# Recognition of SdhE by a minibinder

The starting design is a 71-residue minibinder that lays an N-terminal loop and two helices against SdhE, an FAD assembly factor from Gammaproteobacteria.

Target sequence: MSSFPEIRWQCRRGMRELDELLTRFLDTKYADSSSDVQDAFVELLKLSDPELVKLLLTPHRSQIEEINNIIDKIKN

Starting binder: HNPLGIIPFKNAREIKNFVLDAYDLLVRRYGMSRRGAEKLMVEMIYEAREDGISDKEIEKLVKEFRRLIHQ

Co-folded model of the target and the binder:
């Protein structure tokens, strides 16, 4: 039985590269993350696929240090 | 409008440089198909209208991007 089914569904973008990063974070780090990190992840999932690619697959950054830290956790 | 603080593109030249670099990265490092990477970068260029880039500059940029990646 999968944890967080609604969030898990939103991780399925139809792009292997994004799906792997998002699902890995959900499976390995999300449950043990602070509520701030969990809320930021959910907010990230509302972005378009181009925006997610920009943040997760390129060196593009956010102006907000906390968001960059979360992006780094997803990428690693 | 920008709760995640995503840095907007300043102008068409910045977008062009970014999408050319990102296209190459997606294909070479992440193994994305050239067609898939092209489509995604074109979508990213159109989304830059939200950053204030004119429709005229957007259309010019899409044409130039496609020309450069098919060299």

In the binder's loop, L4 and I6 rest on a hydrophobic patch formed by target L44, L47, L55 and I67, while the backbone hydrogen-bonds to target S62 and Q63. Helix 1 sets F18, L25, L26 and Y30 along the target's V53 to H60 stretch. Helix 2 gathers L40, M44 and E47 around target P50.

All structures and binding effects here are computed, not measured. Each variant carries mutations in the best binder so far, the incumbent, and is compared with it.

## The N-terminal loop and the two helices

The predicted effect of L4D on affinity is strongly detrimental. Leucine lies against target E43, L44, L47 and I67. Aspartate keeps the backbone hydrogen bond to target S62 but packs against L47 alone, and binder I6 loses its own hold on that residue. A short, charged side chain probably suits this oily patch poorly, especially with target E51 close enough to repel it.

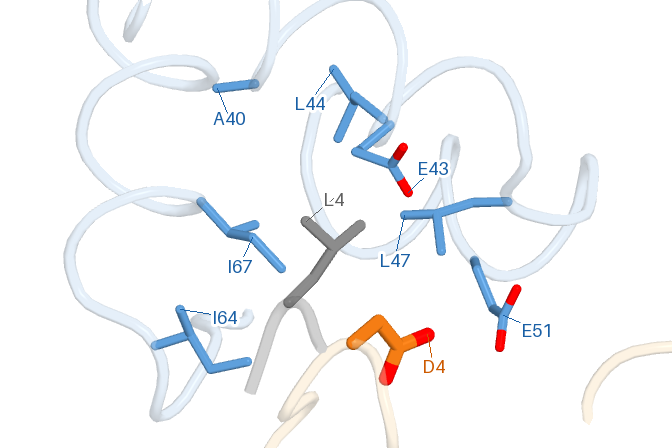
L4D, with the old side chain in gray, the new one in orange, and target residues including L44, L47, E51 and I67 in blue. Only one of the repeated predictions is pictured each time, with dashes for its possible hydrogen bonds; a bond that most other predictions lack is treated as absent in the text.

With E47F on the binder, predicted binding is down against the incumbent. Glutamate hydrogen-bonds to target S48 and leans on P50, despite the like charge of E51 nearby. Phenylalanine touches S48 and E51 but cannot form the hydrogen bond, so relief from repulsion apparently does not repay the lost contacts.

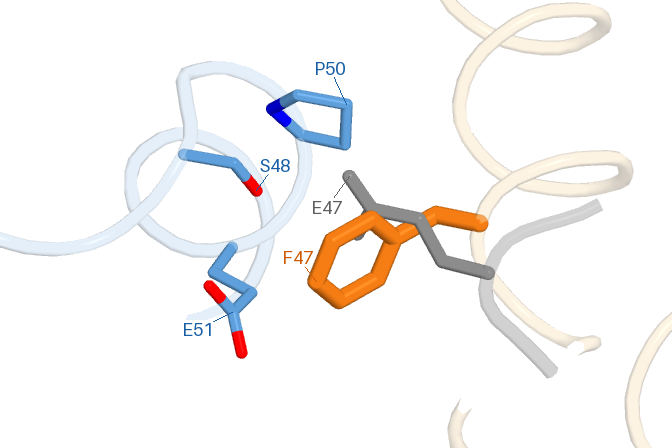
E47F beside target S48, P50 and E51.

The F18W variant is assessed next, and its computed binding is weaker than the incumbent's. Phenylalanine meets target K54, T58 and H60, whereas tryptophan misses H60. Binder L26 also leaves target L57, though binder Y30 reaches target E17. The larger ring may disturb the seating of helix 1.

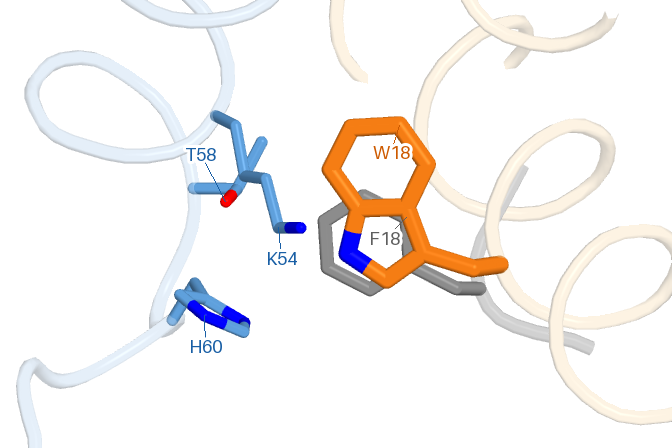
F18W with target K54, T58 and H60.

Under I6E and Y30M together, predicted target engagement is greatly reduced. In the incumbent, I6 covers target L47 and L55, and Y30 rests on target L57. The variant cannot be placed reliably, so its contacts are unknown. A carboxylate facing leucines is a plausible liability, but the two mutations cannot be separated.

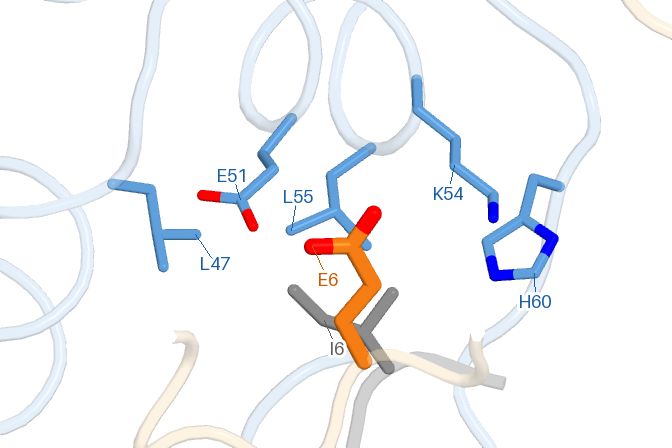
I6E with target residues including L47, E51 and L55.

The expected effect of P3M with F18Q on affinity is severely detrimental. Binder position 3 only grazes the target with either residue. Glutamine 18 hydrogen-bonds to target H60 but gives up the ring's contacts with K54 and T58, and binder L25 and L26 part from target T58 and L57. New contacts from binder I7, F9 and Y30 do not compensate. Looser packing along helix 1 is a likely cause, although P3M may contribute.

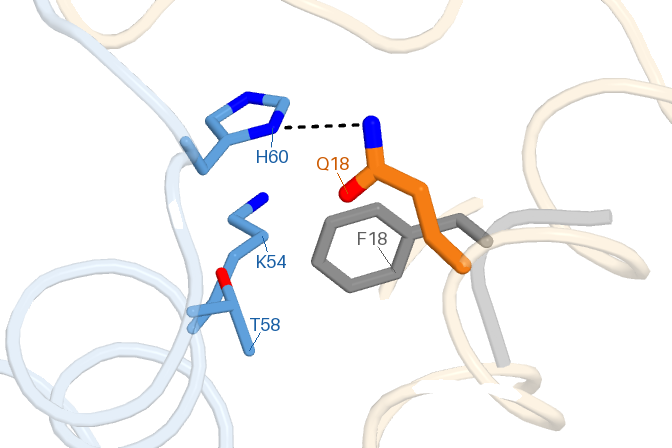
F18Q with target K54, T58 and H60.

## The rim and the hydrophobic patch

With P3R on the binder, predicted binding is up against the incumbent. Proline only brushes target E43 and I64, while arginine lies along E43 and forms a salt bridge with it. A long, positive side chain seems well matched to this acidic edge. Binder Y30 also gains target E17, but that contact appears in weaker variants too. P3R is carried forward.

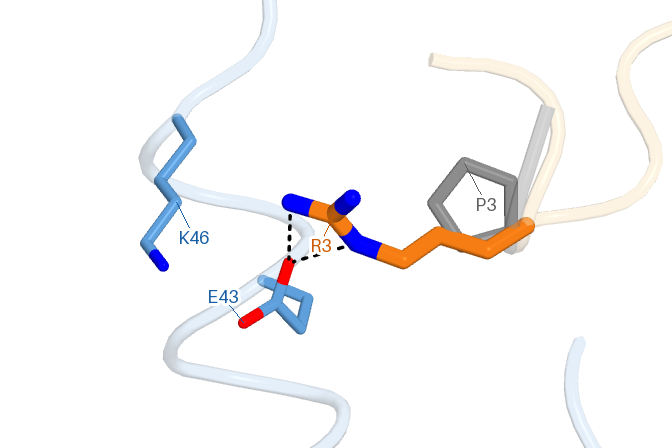
P3R near target E43 and K46.

For the variant with E43R in the binder's helix 2, modelled binding is on par with the incumbent's. Glutamate scarcely reaches target P50, and arginine settles against it. The added packing brings no evident benefit, and the mutation is not kept.

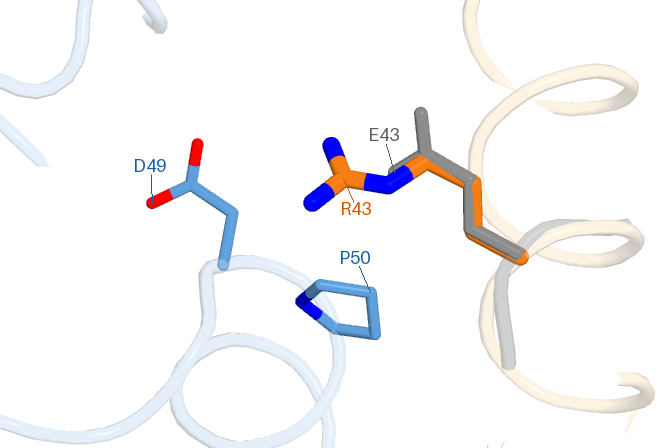
Binder mutation E43R beside target D49 and P50.

Under L4A, computed target engagement is sharply reduced. Alanine retains target L47 and I67 and the backbone bond to S62, but falls short of target E43 and L44. Binder I6 again loses L47, and binder Y30 loses target E17. Since no charge is introduced, the result suggests that leucine's bulk matters in itself, perhaps also in positioning I6.

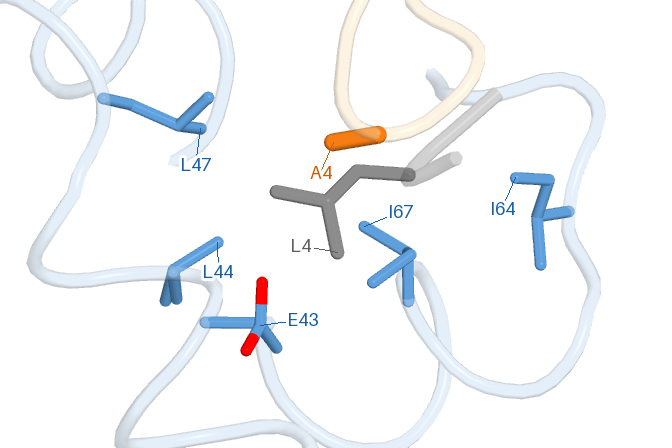
L4A among target E43, L44, L47, I64 and I67.

No net effect on affinity is expected from R3P with R13E. The restored proline touches target E43 without a salt bridge, while binder I7 gains a backbone hydrogen bond to target R61 and packing against R61 and S62. Binder position 13 makes no lasting contact in either form. This variant is simply the starting design plus R13E, so its parity hints that R13E helps indirectly. The incumbent stays.

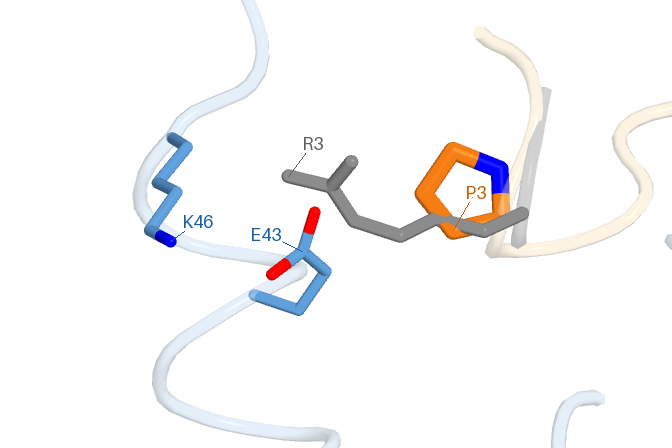
R3P near target E43 and K46.

With G5R and L26Y on the binder, predicted binding is far down. In the incumbent, the G5 backbone hydrogen-bonds to target S62 and Q63, and L26 fits against target V53 and L57. No dependable arrangement emerges for the variant. Glycine may permit a loop shape that arginine resists, or tyrosine may crowd helix 1, and either could explain the loss.

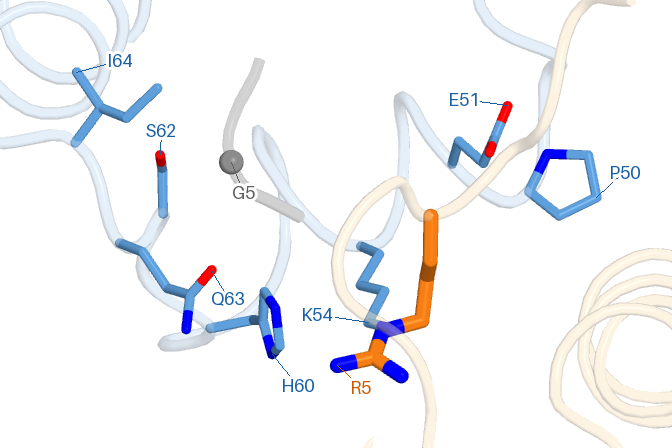
G5R, with the variant laid onto the earlier design's pose, near target residues including S62 and Q63.

The R3Y variant is predicted to bind more weakly than the incumbent. Arginine's salt bridge and packing with target E43 disappear, and tyrosine merely skims target I64. A large side chain alone is apparently insufficient here, which supports a role for the positive charge.

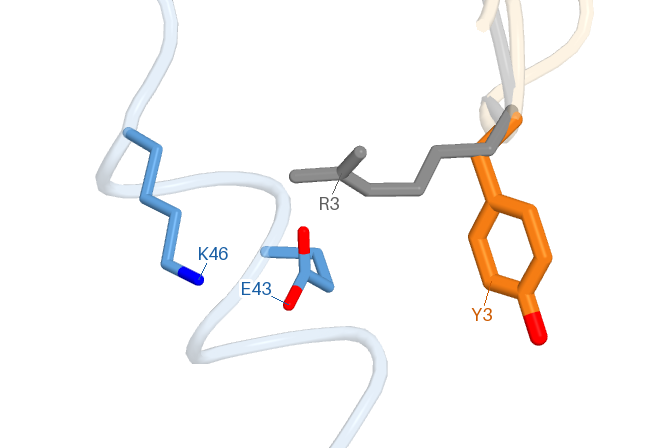
R3Y near target E43 and K46.

Under I6R, modelled target engagement is greatly reduced. Arginine trades isoleucine's packing against target L47 and L55 for a salt bridge with E51. Although binder I7 gains target S62, its neighbours suffer: L4 loses target L47 and its backbone bond to S62, and G5 loses its bond to target Q63. This salt bridge appears to come at the price of the loop's hydrophobic anchorage.

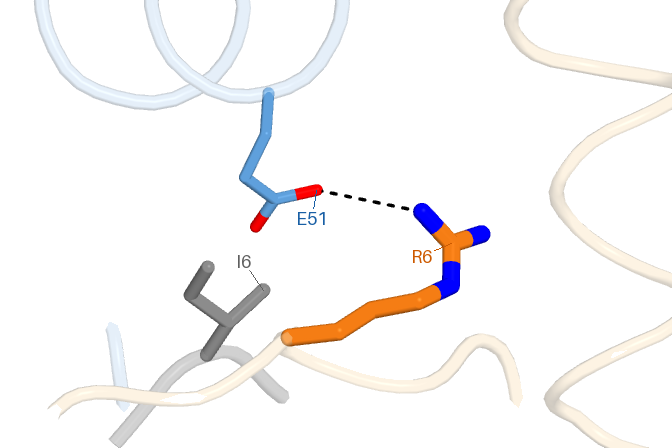
I6R and target E51, with the old binder laid onto the new pose.

## Helix 2 and the neighbouring loop

The predicted effect of E47A on affinity is strongly detrimental. Alanine has no persistent contact with the target, giving up both the hydrogen bond to S48 and the packing against P50. Binder Y30 also loses target E17. Glutamate's contacts again seem to outweigh any repulsion from target E51.

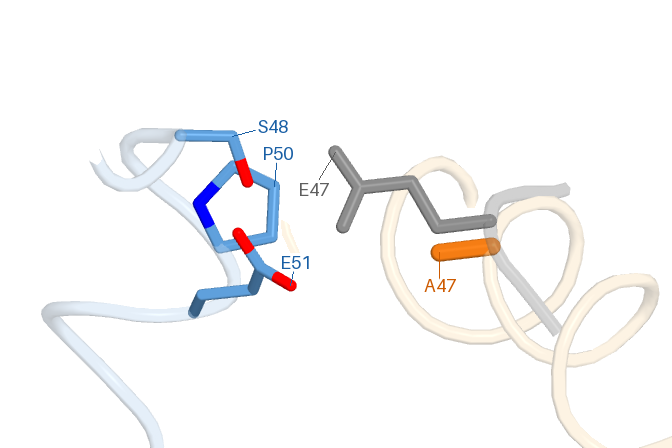
E47A beside target S48, P50 and E51.

With E47D on the binder, computed binding is down, though less steeply than with alanine. Aspartate preserves the charge and the hydrogen bond to target S48 but, one methylene shorter, no longer reaches P50. The contact between binder Y30 and target E17 lapses here too. The series suggests that this position uses both glutamate's polar tip and its length.

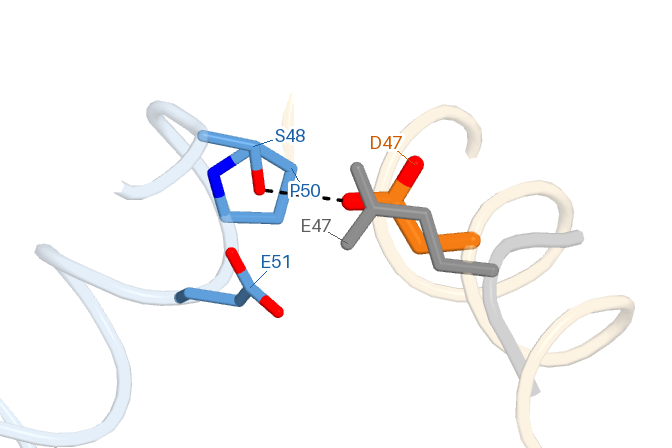
E47D beside target S48, P50 and E51.

For the variant combining L4S and I6W, expected binding is far weaker than the incumbent's. The original pair covers the patch around target L47, whereas the variant has no trustworthy placement. Serine may be too small and polar, and tryptophan too bulky, but their separate shares are unknown.

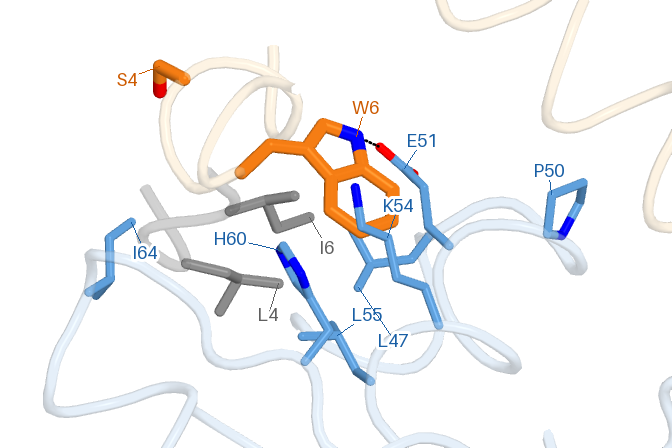
I6W and L4S with target residues including L47, K54, L55 and I64.

Under L40I, predicted target engagement is improved. Leucine contacts target M15, D49, P50 and V53, and isoleucine keeps all but M15. Its branch nearer the backbone may fit this surface more snugly, though the contacts do not explain the gain. L40I joins P3R in the incumbent.

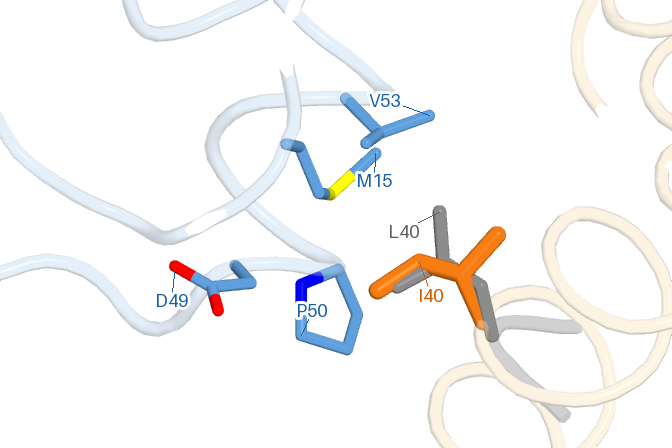
L40I among target M15, D49, P50 and V53.

The computed effect of I6Y with M44Y on affinity is heavily detrimental. In the incumbent, I6 lies against target L47, E51 and L55, and M44 against target P50 and K54. With the tyrosines, the binder's position becomes uncertain. Rigid rings may not fit where aliphatic chains do, although neither mutation is tested alone.

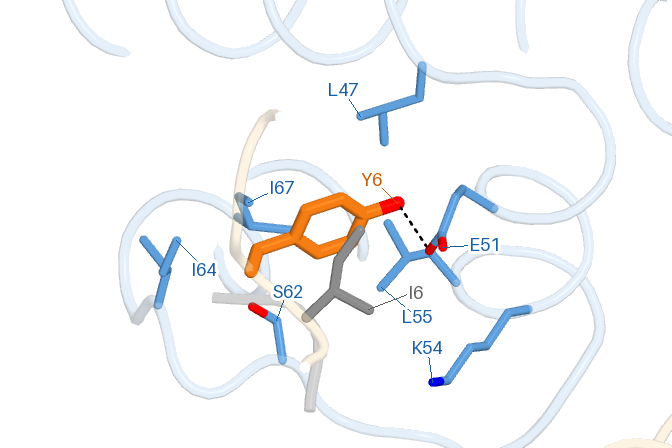
I6Y with target residues including L47, E51, K54 and L55.

With R13E and M41L on the binder, predicted binding is up against the incumbent. Neither new residue contacts the target consistently, and of the old pair only methionine grazes it, at V53. The gains lie elsewhere: binder F9 reaches target H60, and binder M44 reaches target V53. An indirect adjustment of the binder's shape or charge is plausible. This agrees with the earlier hint about R13E, but the credit cannot be divided. Both mutations are kept.

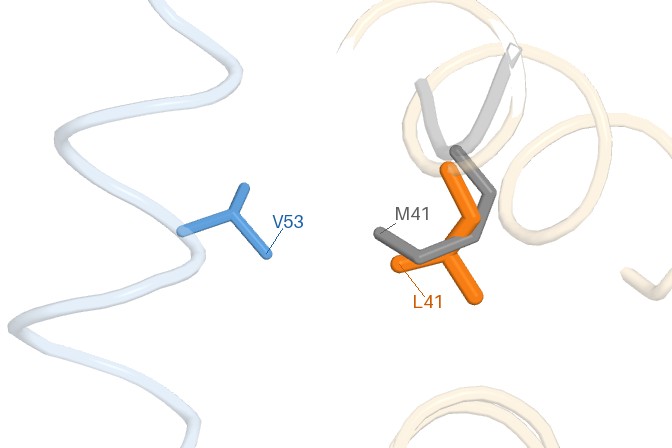
M41L near target V53.

## The assembled interface

The best design carries P3R, R13E, L40I and M41L. It is predicted to bind far better than the starting design, and its interface is modelled with confidence.

Final binder: HNRLGIIPFKNAEEIKNFVLDAYDLLVRRYGMSRRGAEKILVEMIYEAREDGISDKEIEKLVKEFRRLIHQ

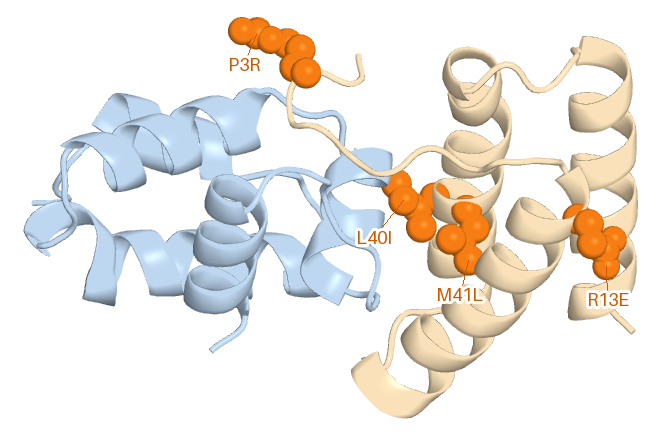
The final complex, with the target in pale blue, the binder in pale orange and the side chains that differ from the start as orange spheres.

The predictions favor a loop anchored by medium-sized, branched hydrophobic residues, leucine at binder position 4 and isoleucine at 6, on the patch around target L47. Backbone hydrogen bonds from binder L4, G5 and I7 tie that loop to the target's H60 to Q63 segment. At the rim, arginine is preferred at position 3, opposite target E43.

On the binder's helices, they favor phenylalanine at 18 against target K54, T58 and H60, isoleucine at 40 beside target P50 and V53, and a glutamate at 47 long enough to reach both target S48 and P50. Binder G5, L26, Y30 and M44 are prudent to retain, though each is changed only alongside another mutation. Away from direct contact, the binder's E13 and L41 are favored as a pair.

The predictions argue against shrinking position 4, placing charge at 4 or 6, enlarging the ring at 18, and shortening or removing the acid at 47. On this surface, a new polar contact appears useful when it adds to the existing packing, and costly when it displaces it.